# Reading a nanobody interface on an HNH domain, one replacement at a time

The surface to picture is a mixed one. The binder covers a patch built from an early helix, a mid-chain loop, a second loop running into a short helix, and the tail of the chain. Acidic side chains sit beside aromatic rings, prolines and leucines, so both charge and greasy contact matter here. The target is an HNH domain-containing protein from Christensenella, and the binder is a nanobody.

Everything below, structures and outcomes alike, comes from computation; nothing has been measured at the bench.

Target sequence: MKKASTKACEISPEVKRAVAERDGGICVVCGRNVGLPEGHYVPRSKLGMGIPENIVCICRECHEKQHARGCGELVRRRMKEYLEEKYPGFPDEDRVYHKYPEELRL

Starting nanobody: QVQLQESGGGLVEAGGSLRLSCLGSGLTYRLSEMGWFRQAPGKEREFVASIFRYGGGTNYADSVKGRFTISRDNAKNTVYLQMSSLKPEDTAVYYCAGLTYRGELVWGQGTQVTVSS

Predicted structure:
Amino acid sequence: MKKASTKACEISPEVKRAVAERDGGICVVCGRNVGLPEGHYVPRSKLGMGIPENIVCICRECHEKQHARGCGELVRRRMKEYLEEKYPGFPDEDRVYHKYPEELRL
Amino acid sequence: QVQLQESGGGLVEAGGSLRLSCLGSGLTYRLSEMGWFRQAPGKEREFVASIFRYGGGTNYADSVKGRFTISRDNAKNTVYLQMSSLKPEDTAVYYCAGLTYRGELVWGQGTQVTVSS
């Protein structure tokens, strides 16, 4: 049985399809036509959720650079700018998994 | 801003079926969960059903389990409540509700469902 945080951070097939359609299979960082809908802007290691508001199409090279010292900041900045354009006013803290108390559920 | 608009309410005979729709507009991506509540005259508003926008599944009040089905179409920003085997006790104003990732509630205006015997 998976933890709730692990499940929340995984990218479901539904989300992958939605992101691929949104981004046209293009890496949002470099513009090459080899982007896969697997790029967490807020990374899984920081509990970034697998929702379209946190996921972009990204190529392997840019994805690997995302966490590298120096160039990673540019990659993350481009991902954030892209997501802000698509989802204006969606704050970074809402991209992170939080354990909700029951009173914060419908 | 998120706005919710219900539709599909009306008059139906007992044992019948009705499908409610809730259309979201505006910043709908801020909602993590959407659902339905209902309020009969003289009673408190009560939970009916809910569904997460992504990954979290569904939940139902015991009184409607097996008779009502909630579903979603994220491309249309719409949540549905399929109601079957309706009883006079299901008569109420049905409200669509949305919950943001921050725990903020958004309500629709309500749609009347009346089940006659």

Binder numbering simply counts along the chain shown. In the starting model, CDR1 residue Y29 packs against the target's E53, Y87 and F90, and its side chain hydrogen-bonds to the backbone of P88. E33, also in CDR1, pairs with the target's R105. In CDR2, R53 pairs with E53, while Y54 rests on E14, V15 and P52. In CDR3, L99 meets R105 and L106, Y101 fills a pocket lined by M49, I51, F90 and D94, and R102 pairs with E93 and D94. Each variant below is compared with the incumbent, which is the starting design at first.

## 1. E33→I and F52→I

E33 (CDR1) forms a salt bridge with the target's R105, hydrogen-bonds to the backbone of L106 and packs on L106. F52 (CDR2) lies against R105. Both become isoleucine.

This variant comes out behind in the prediction, and the incumbent stays. The model gives no trustworthy placement for either new side chain. A likely factor is that isoleucine has no charge to offer R105, though the two replacements can't be separated.

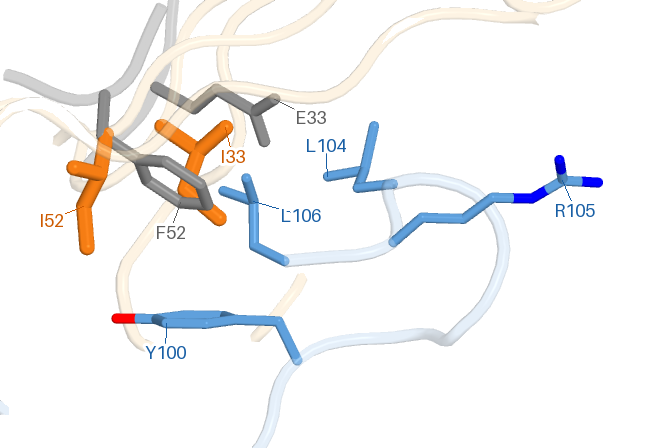
Close-up of E33→I and F52→I, old side chains gray, new ones orange, and target residues Y100, L104, R105 and L106 blue. Dashes in these pictures mark polar contacts in a single prediction; the discussion ignores those that don't recur across predictions.

## 2. Y29→S and F52→E

Y29 (CDR1) touches the target's E53, Y87 and F90 and bonds to the P88 backbone; F52 touches R105. Here serine replaces the first and glutamate the second.

Predicted affinity is lower, so the incumbent is unchanged. The new contacts can't be read reliably. Serine probably is too small to replace the tyrosine ring, but this pair alone doesn't show which replacement matters.

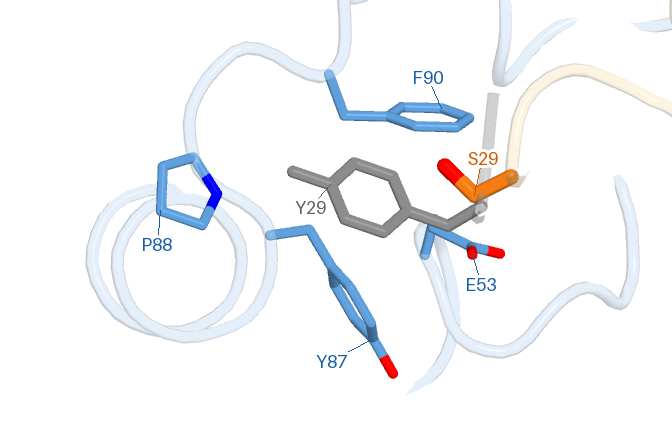
Close-up of Y29→S with target residues E53, Y87, P88 and F90.

## 3. Y29→S

Now the serine goes in alone, with F52 kept. The same tyrosine contacts with E53, Y87, F90 and the P88 backbone are at stake.

The predicted effect is strongly negative, and the incumbent holds. The pose is again uncertain, but this time the loss belongs to Y29→S itself. Losing the aromatic surface is the probable reason.

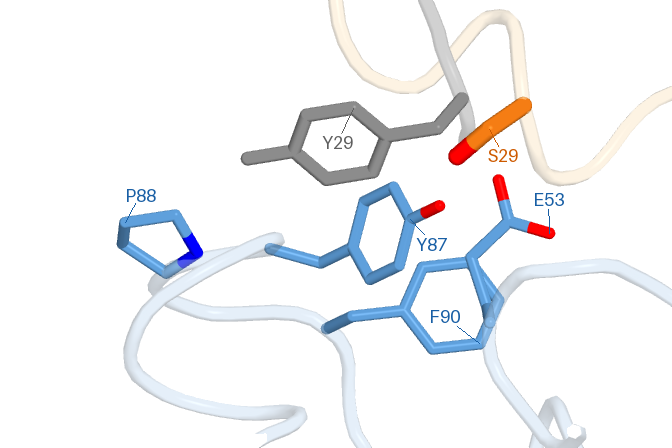
Close-up of Y29→S on its own, with target residues E53, Y87, P88 and F90.

## 4. R102→L

R102 (CDR3) packs against the target's E93 and D94 and forms salt bridges with both. Leucine is of middling size and uncharged.

The replacement is predicted to impair binding, and it is not carried forward. Where the leucine settles is unclear. The simplest inference is that it leaves two acidic residues without a positive partner.

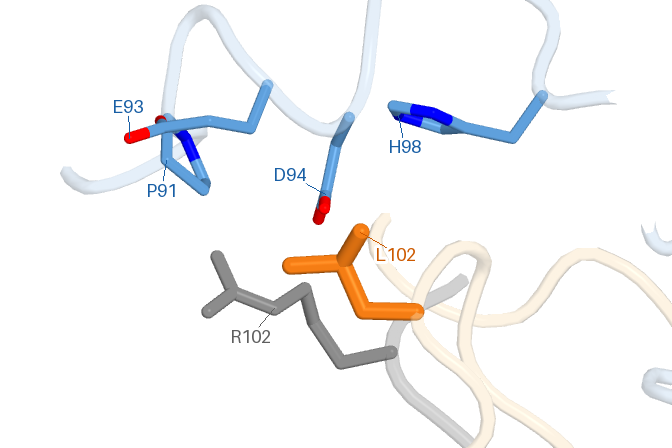
Close-up of R102→L with target residues P91, E93, D94 and H98.

## 5. G35→S

G35, at the end of CDR1, only grazes the target's L106. Serine adds a small polar side chain.

Small as it looks, this variant falls far behind in the prediction, and the incumbent remains. There is no dependable pose to inspect. Perhaps there is little room for any side chain here, but the contacts don't establish that.

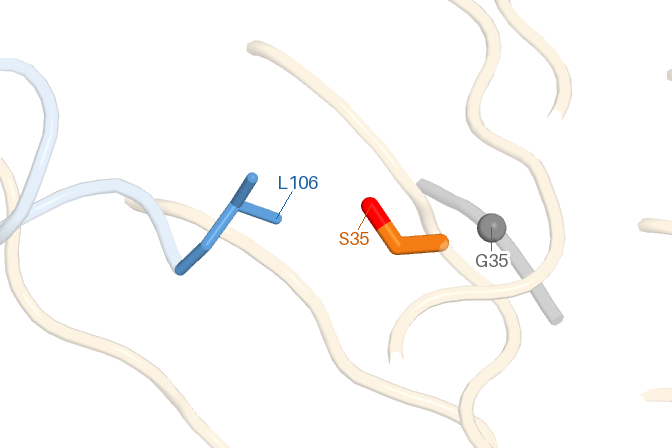
Close-up of G35→S with target residue L106.

## 6. Y29→F and E33→A

Phenylalanine keeps the ring of Y29 but not its hydroxyl, which puts the side chain's bond to the P88 backbone at risk. Alanine removes the E33 carboxylate that faces the target's R105, along with its contacts to L106.

Predicted affinity is much lower, and the incumbent stands. The modelled placement is too uncertain to interpret. Lost polar interactions are a fair guess, with the blame left undivided between the two.

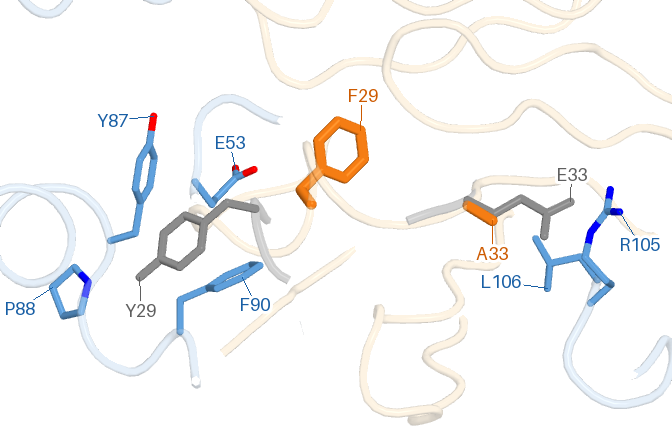
Close-up of Y29→F and E33→A, laid onto the earlier design's pose, with target residues E53, Y87, P88, F90, R105 and L106.

## 7. M34→I and Y101→V

M34 (CDR1) makes only slight contact with the target's L106. Y101 (CDR3) does much more: it packs on M49, I51, F90 and D94, and its backbone hydrogen-bonds to Y100. The replacements are isoleucine and valine.

The pair is predicted to impair binding badly, so neither is kept. No firm new contacts emerge. Valine is much smaller than tyrosine and probably fills the pocket poorly, although M34→I may contribute.

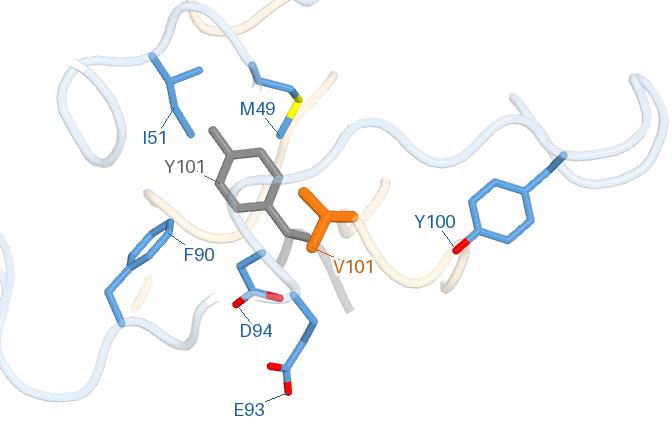
Close-up of Y101→V with target residues M49, I51, F90, E93, D94 and Y100.

## 8. R102→K

Position 102 again, where arginine pairs with the target's E93 and D94. Lysine preserves the positive charge.

Even so, the variant comes out behind in the prediction, and arginine stays in the incumbent. The lysine's position is not resolved with confidence. Taken with the leucine result, this suggests that positive charge alone isn't enough here.

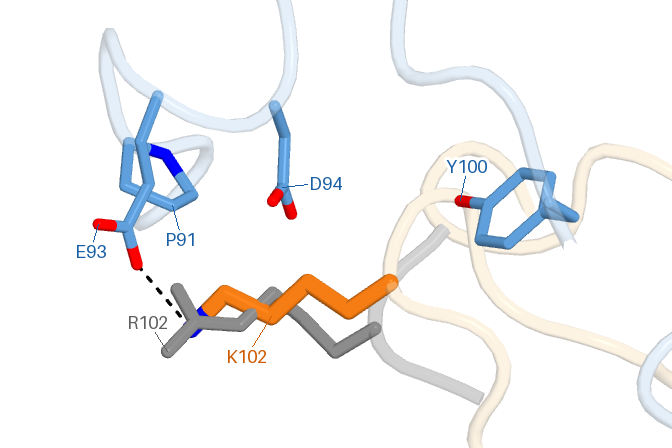
Close-up of R102→K with target residues P91, E93, D94 and Y100.

## 9. Y29→A and E33→Y

Alanine strips the ring from Y29, which covers the target's E53, Y87 and F90. Tyrosine puts a ring where E33 pairs with R105.

The predicted effect is negative, and large; the incumbent is retained. Neither new residue has a reliable pose. Alanine can't supply the aromatic contact, which probably hurts, but the share due to E33→Y is unknown.

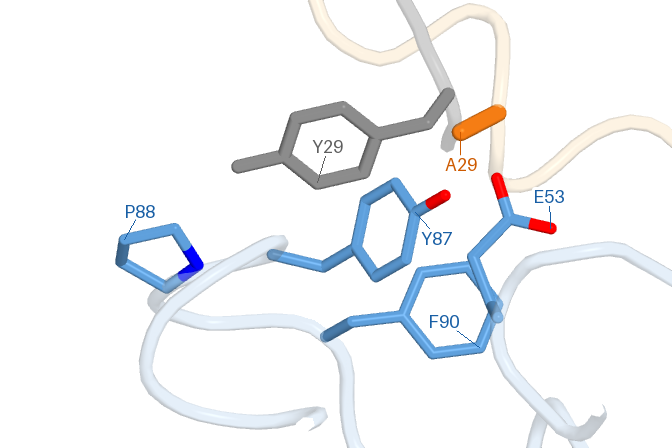
Close-up of Y29→A with target residues E53, Y87, P88 and F90.

## 10. R30→L and L99→W

R30 (CDR1) brushes the target's G89, F90, P91 and D94 without settling on any. L99 (CDR3) packs on R105 and L106. Leucine and tryptophan take their places.

This variant comes out far ahead in the prediction and becomes the incumbent. L30 now packs on F90, while W99 packs on R105 and hydrogen-bonds to its backbone. E33 keeps its salt bridge but loses its contacts with L106, as does S50. More nonpolar surface at both positions plausibly helps; the pair doesn't reveal which counts more.

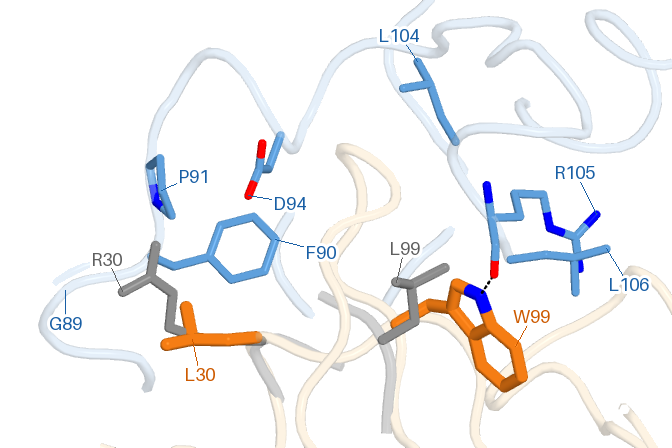
Close-up of R30→L and L99→W with target residues G89, F90, P91, D94, L104, R105 and L106.

## 11. G57→S and E104→I

Neither G57 (CDR2) nor E104 (CDR3) has a steady contact with the target. Serine and isoleucine go in.

Predicted affinity is higher, and this is the new incumbent. S57 still touches nothing steadily, and I104 just reaches L106. The larger changes are elsewhere: F52 and W99 now pack on the target's Y100, and Y101 reaches H98 but leaves M49 and I51. E33 loses its salt bridge with R105. The direct contacts don't explain the gain.

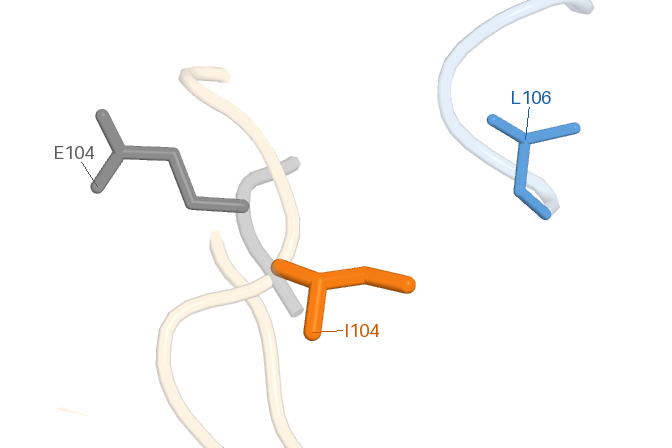
Close-up of E104→I with target residue L106.

## 12. L27→P and Y29→H

L27 (CDR1) lightly touches the target's P88. Y29 still packs on E53, Y87, P88 and F90 and bonds to the P88 backbone. Proline and histidine replace them.

The variant is predicted to impair binding severely, leaving the incumbent in place. Its contacts are not defined well enough to compare. Histidine is aromatic but smaller than tyrosine, which may matter; the proline may also disturb the loop.

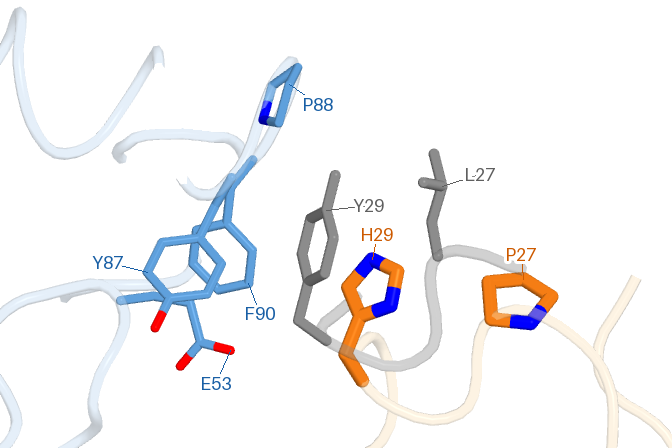
Close-up of L27→P and Y29→H with target residues E53, Y87, P88 and F90.

## 13. W99→Y

In the incumbent, W99 packs on the target's Y100. Tyrosine is also aromatic, but smaller and more polar.

This single replacement lands far behind in the prediction, so tryptophan stays. Y99 holds no steady contact, even though E33 regains its salt bridge with R105. The regained charge pair evidently doesn't compensate in the model, and tryptophan's greater size is the likely difference.

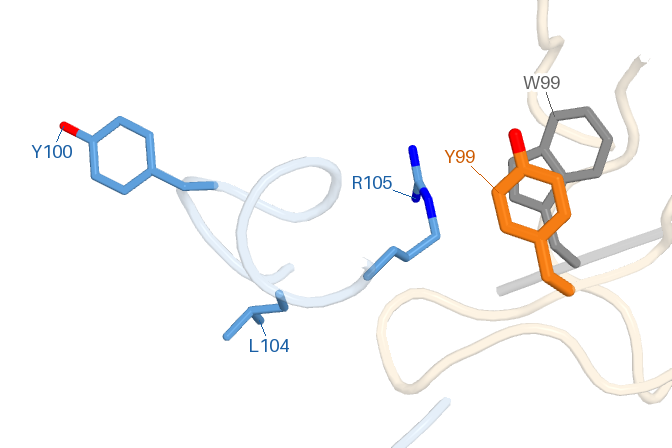
Close-up of W99→Y with target residues Y100, L104 and R105.

## 14. Y101→T and R102→Q

Y101 packs on the target's D94, H98 and Y100, and its neighbor R102 pairs with D94. Threonine and glutamine are both polar and uncharged.

Predicted affinity drops sharply, and the incumbent survives. The new side chains have no clear placement. Losing a ring and a positive charge together is a reasonable explanation, without a way to apportion it.

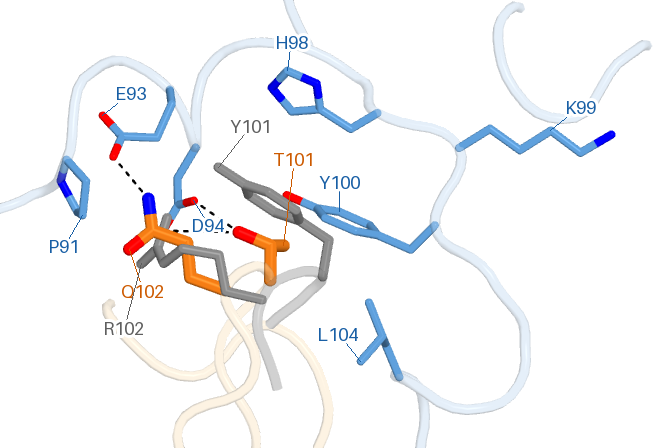
Close-up of Y101→T and R102→Q with target residues P91, E93, D94, H98, K99, Y100 and L104.

## 15. L30→N and Y101→F

L30 packs on the target's F90; asparagine is similar in size but polar. Phenylalanine keeps the Y101 ring, which meets D94, H98 and Y100, and drops the hydroxyl.

The predicted effect is heavily negative, and neither replacement is kept. N30 scarcely meets F90, and Y29 loses its packing on P88. Yet F101 keeps its contacts and adds E93, and E33 gains Y100. The weaker contact at F90 may contribute, but the contacts don't account for so large a drop.

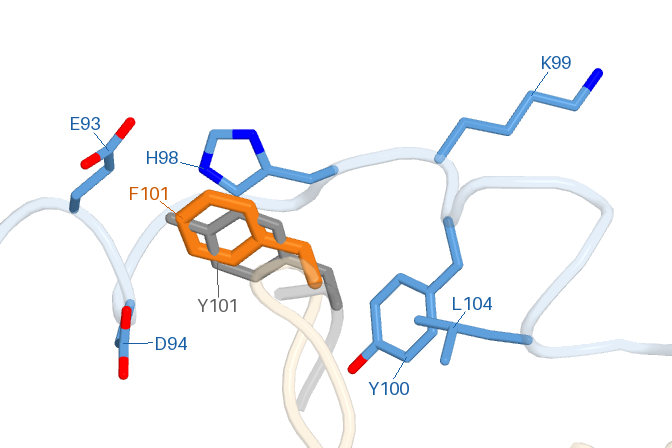
Close-up of Y101→F with target residues E93, D94, H98, K99, Y100 and L104.

## 16. F52→E and Y101→V

F52 now packs on the target's Y100, and Y101 on D94, H98 and Y100. Glutamate and valine replace them.

The variant comes out behind in the prediction, and the incumbent is untouched. E52 does form a salt bridge with R105, but V101 keeps only Y100, W99 loses Y100 and Y54 loses E14. The new charge pair apparently doesn't offset the lost packing.

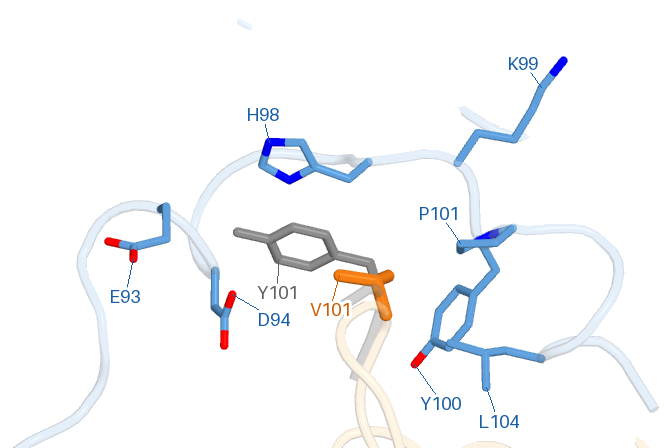
Close-up of Y101→V with target residues E93, D94, H98, K99, Y100, P101 and L104.

## 17. E33→A

E33 no longer pairs with R105 in the incumbent; it merely skims the target's Y100. Alanine goes in alone.

It is predicted to improve binding, and becomes the incumbent. The pose shifts: A33 packs on L104, F52 also reaches L104, F47 meets E103, and S50 bonds to the E103 backbone. In exchange, S32 loses a hydrogen bond to Y100, W99 leaves Y100 and Y101 leaves H98. A small nonpolar residue probably suits L104 better than a charge without a partner.

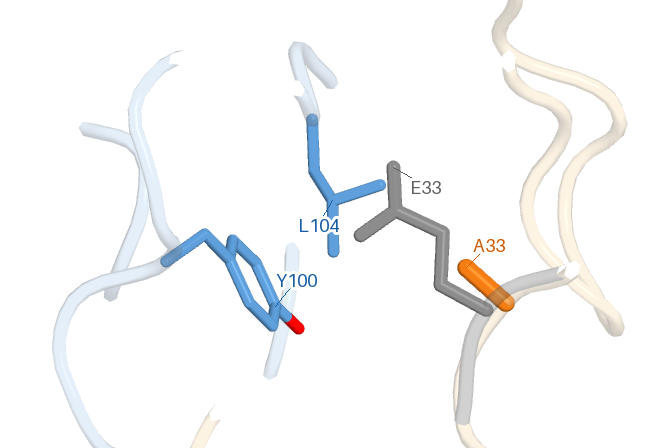
Close-up of E33→A with target residues Y100 and L104.

## The final design

The last incumbent is the best overall, carrying R30→L, E33→A, G57→S, L99→W and E104→I. Its predicted affinity is far higher than the starting design's.

Final nanobody: QVQLQESGGGLVEAGGSLRLSCLGSGLTYLLSAMGWFRQAPGKEREFVASIFRYGGSTNYADSVKGRFTISRDNAKNTVYLQMSSLKPEDTAVYYCAGWTYRGILVWGQGTQVTVSS

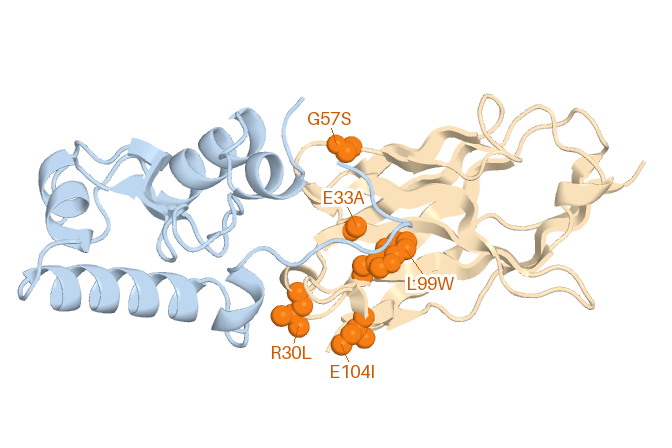
The whole final complex, target pale blue and binder pale orange, with side chains that differ from the start shown as orange spheres.

## What this target wants from a binder

The predictions favor a tyrosine at 29, set against the target's E53, Y87, P88 and F90. Serine alone is much worse, and phenylalanine, alanine and histidine all fail in company with other replacements. At 30, a nonpolar side chain facing F90 looks useful, though leucine and asparagine were each tried only in pairs.

At 99, tryptophan is favored over tyrosine by a clean comparison; in the final model it packs on P101, E103 and L104. At 101, keep the tyrosine: valine, threonine and phenylalanine all appear in losing pairs, so its individual value is likely but not isolated. At 102, keep arginine opposite E93 and D94, since leucine and lysine each lose alone.

Position 33 depends on context. Replacing glutamate fails in pairs while it pairs with R105, but alanine wins alone once that bridge is gone. F52 ends up touching Y100, L104, R105 and L106, which favors keeping a large aromatic there, although its replacements were never tested alone. R53 and R72 pair with the target's E53 and E14 throughout the start and final models, and were never varied.

What to avoid, then, is shrinking the aromatic residues, removing the arginine at 102, or adding a side chain at G35. It also pays to retest a position after the pose moves, because the predicted answer can change.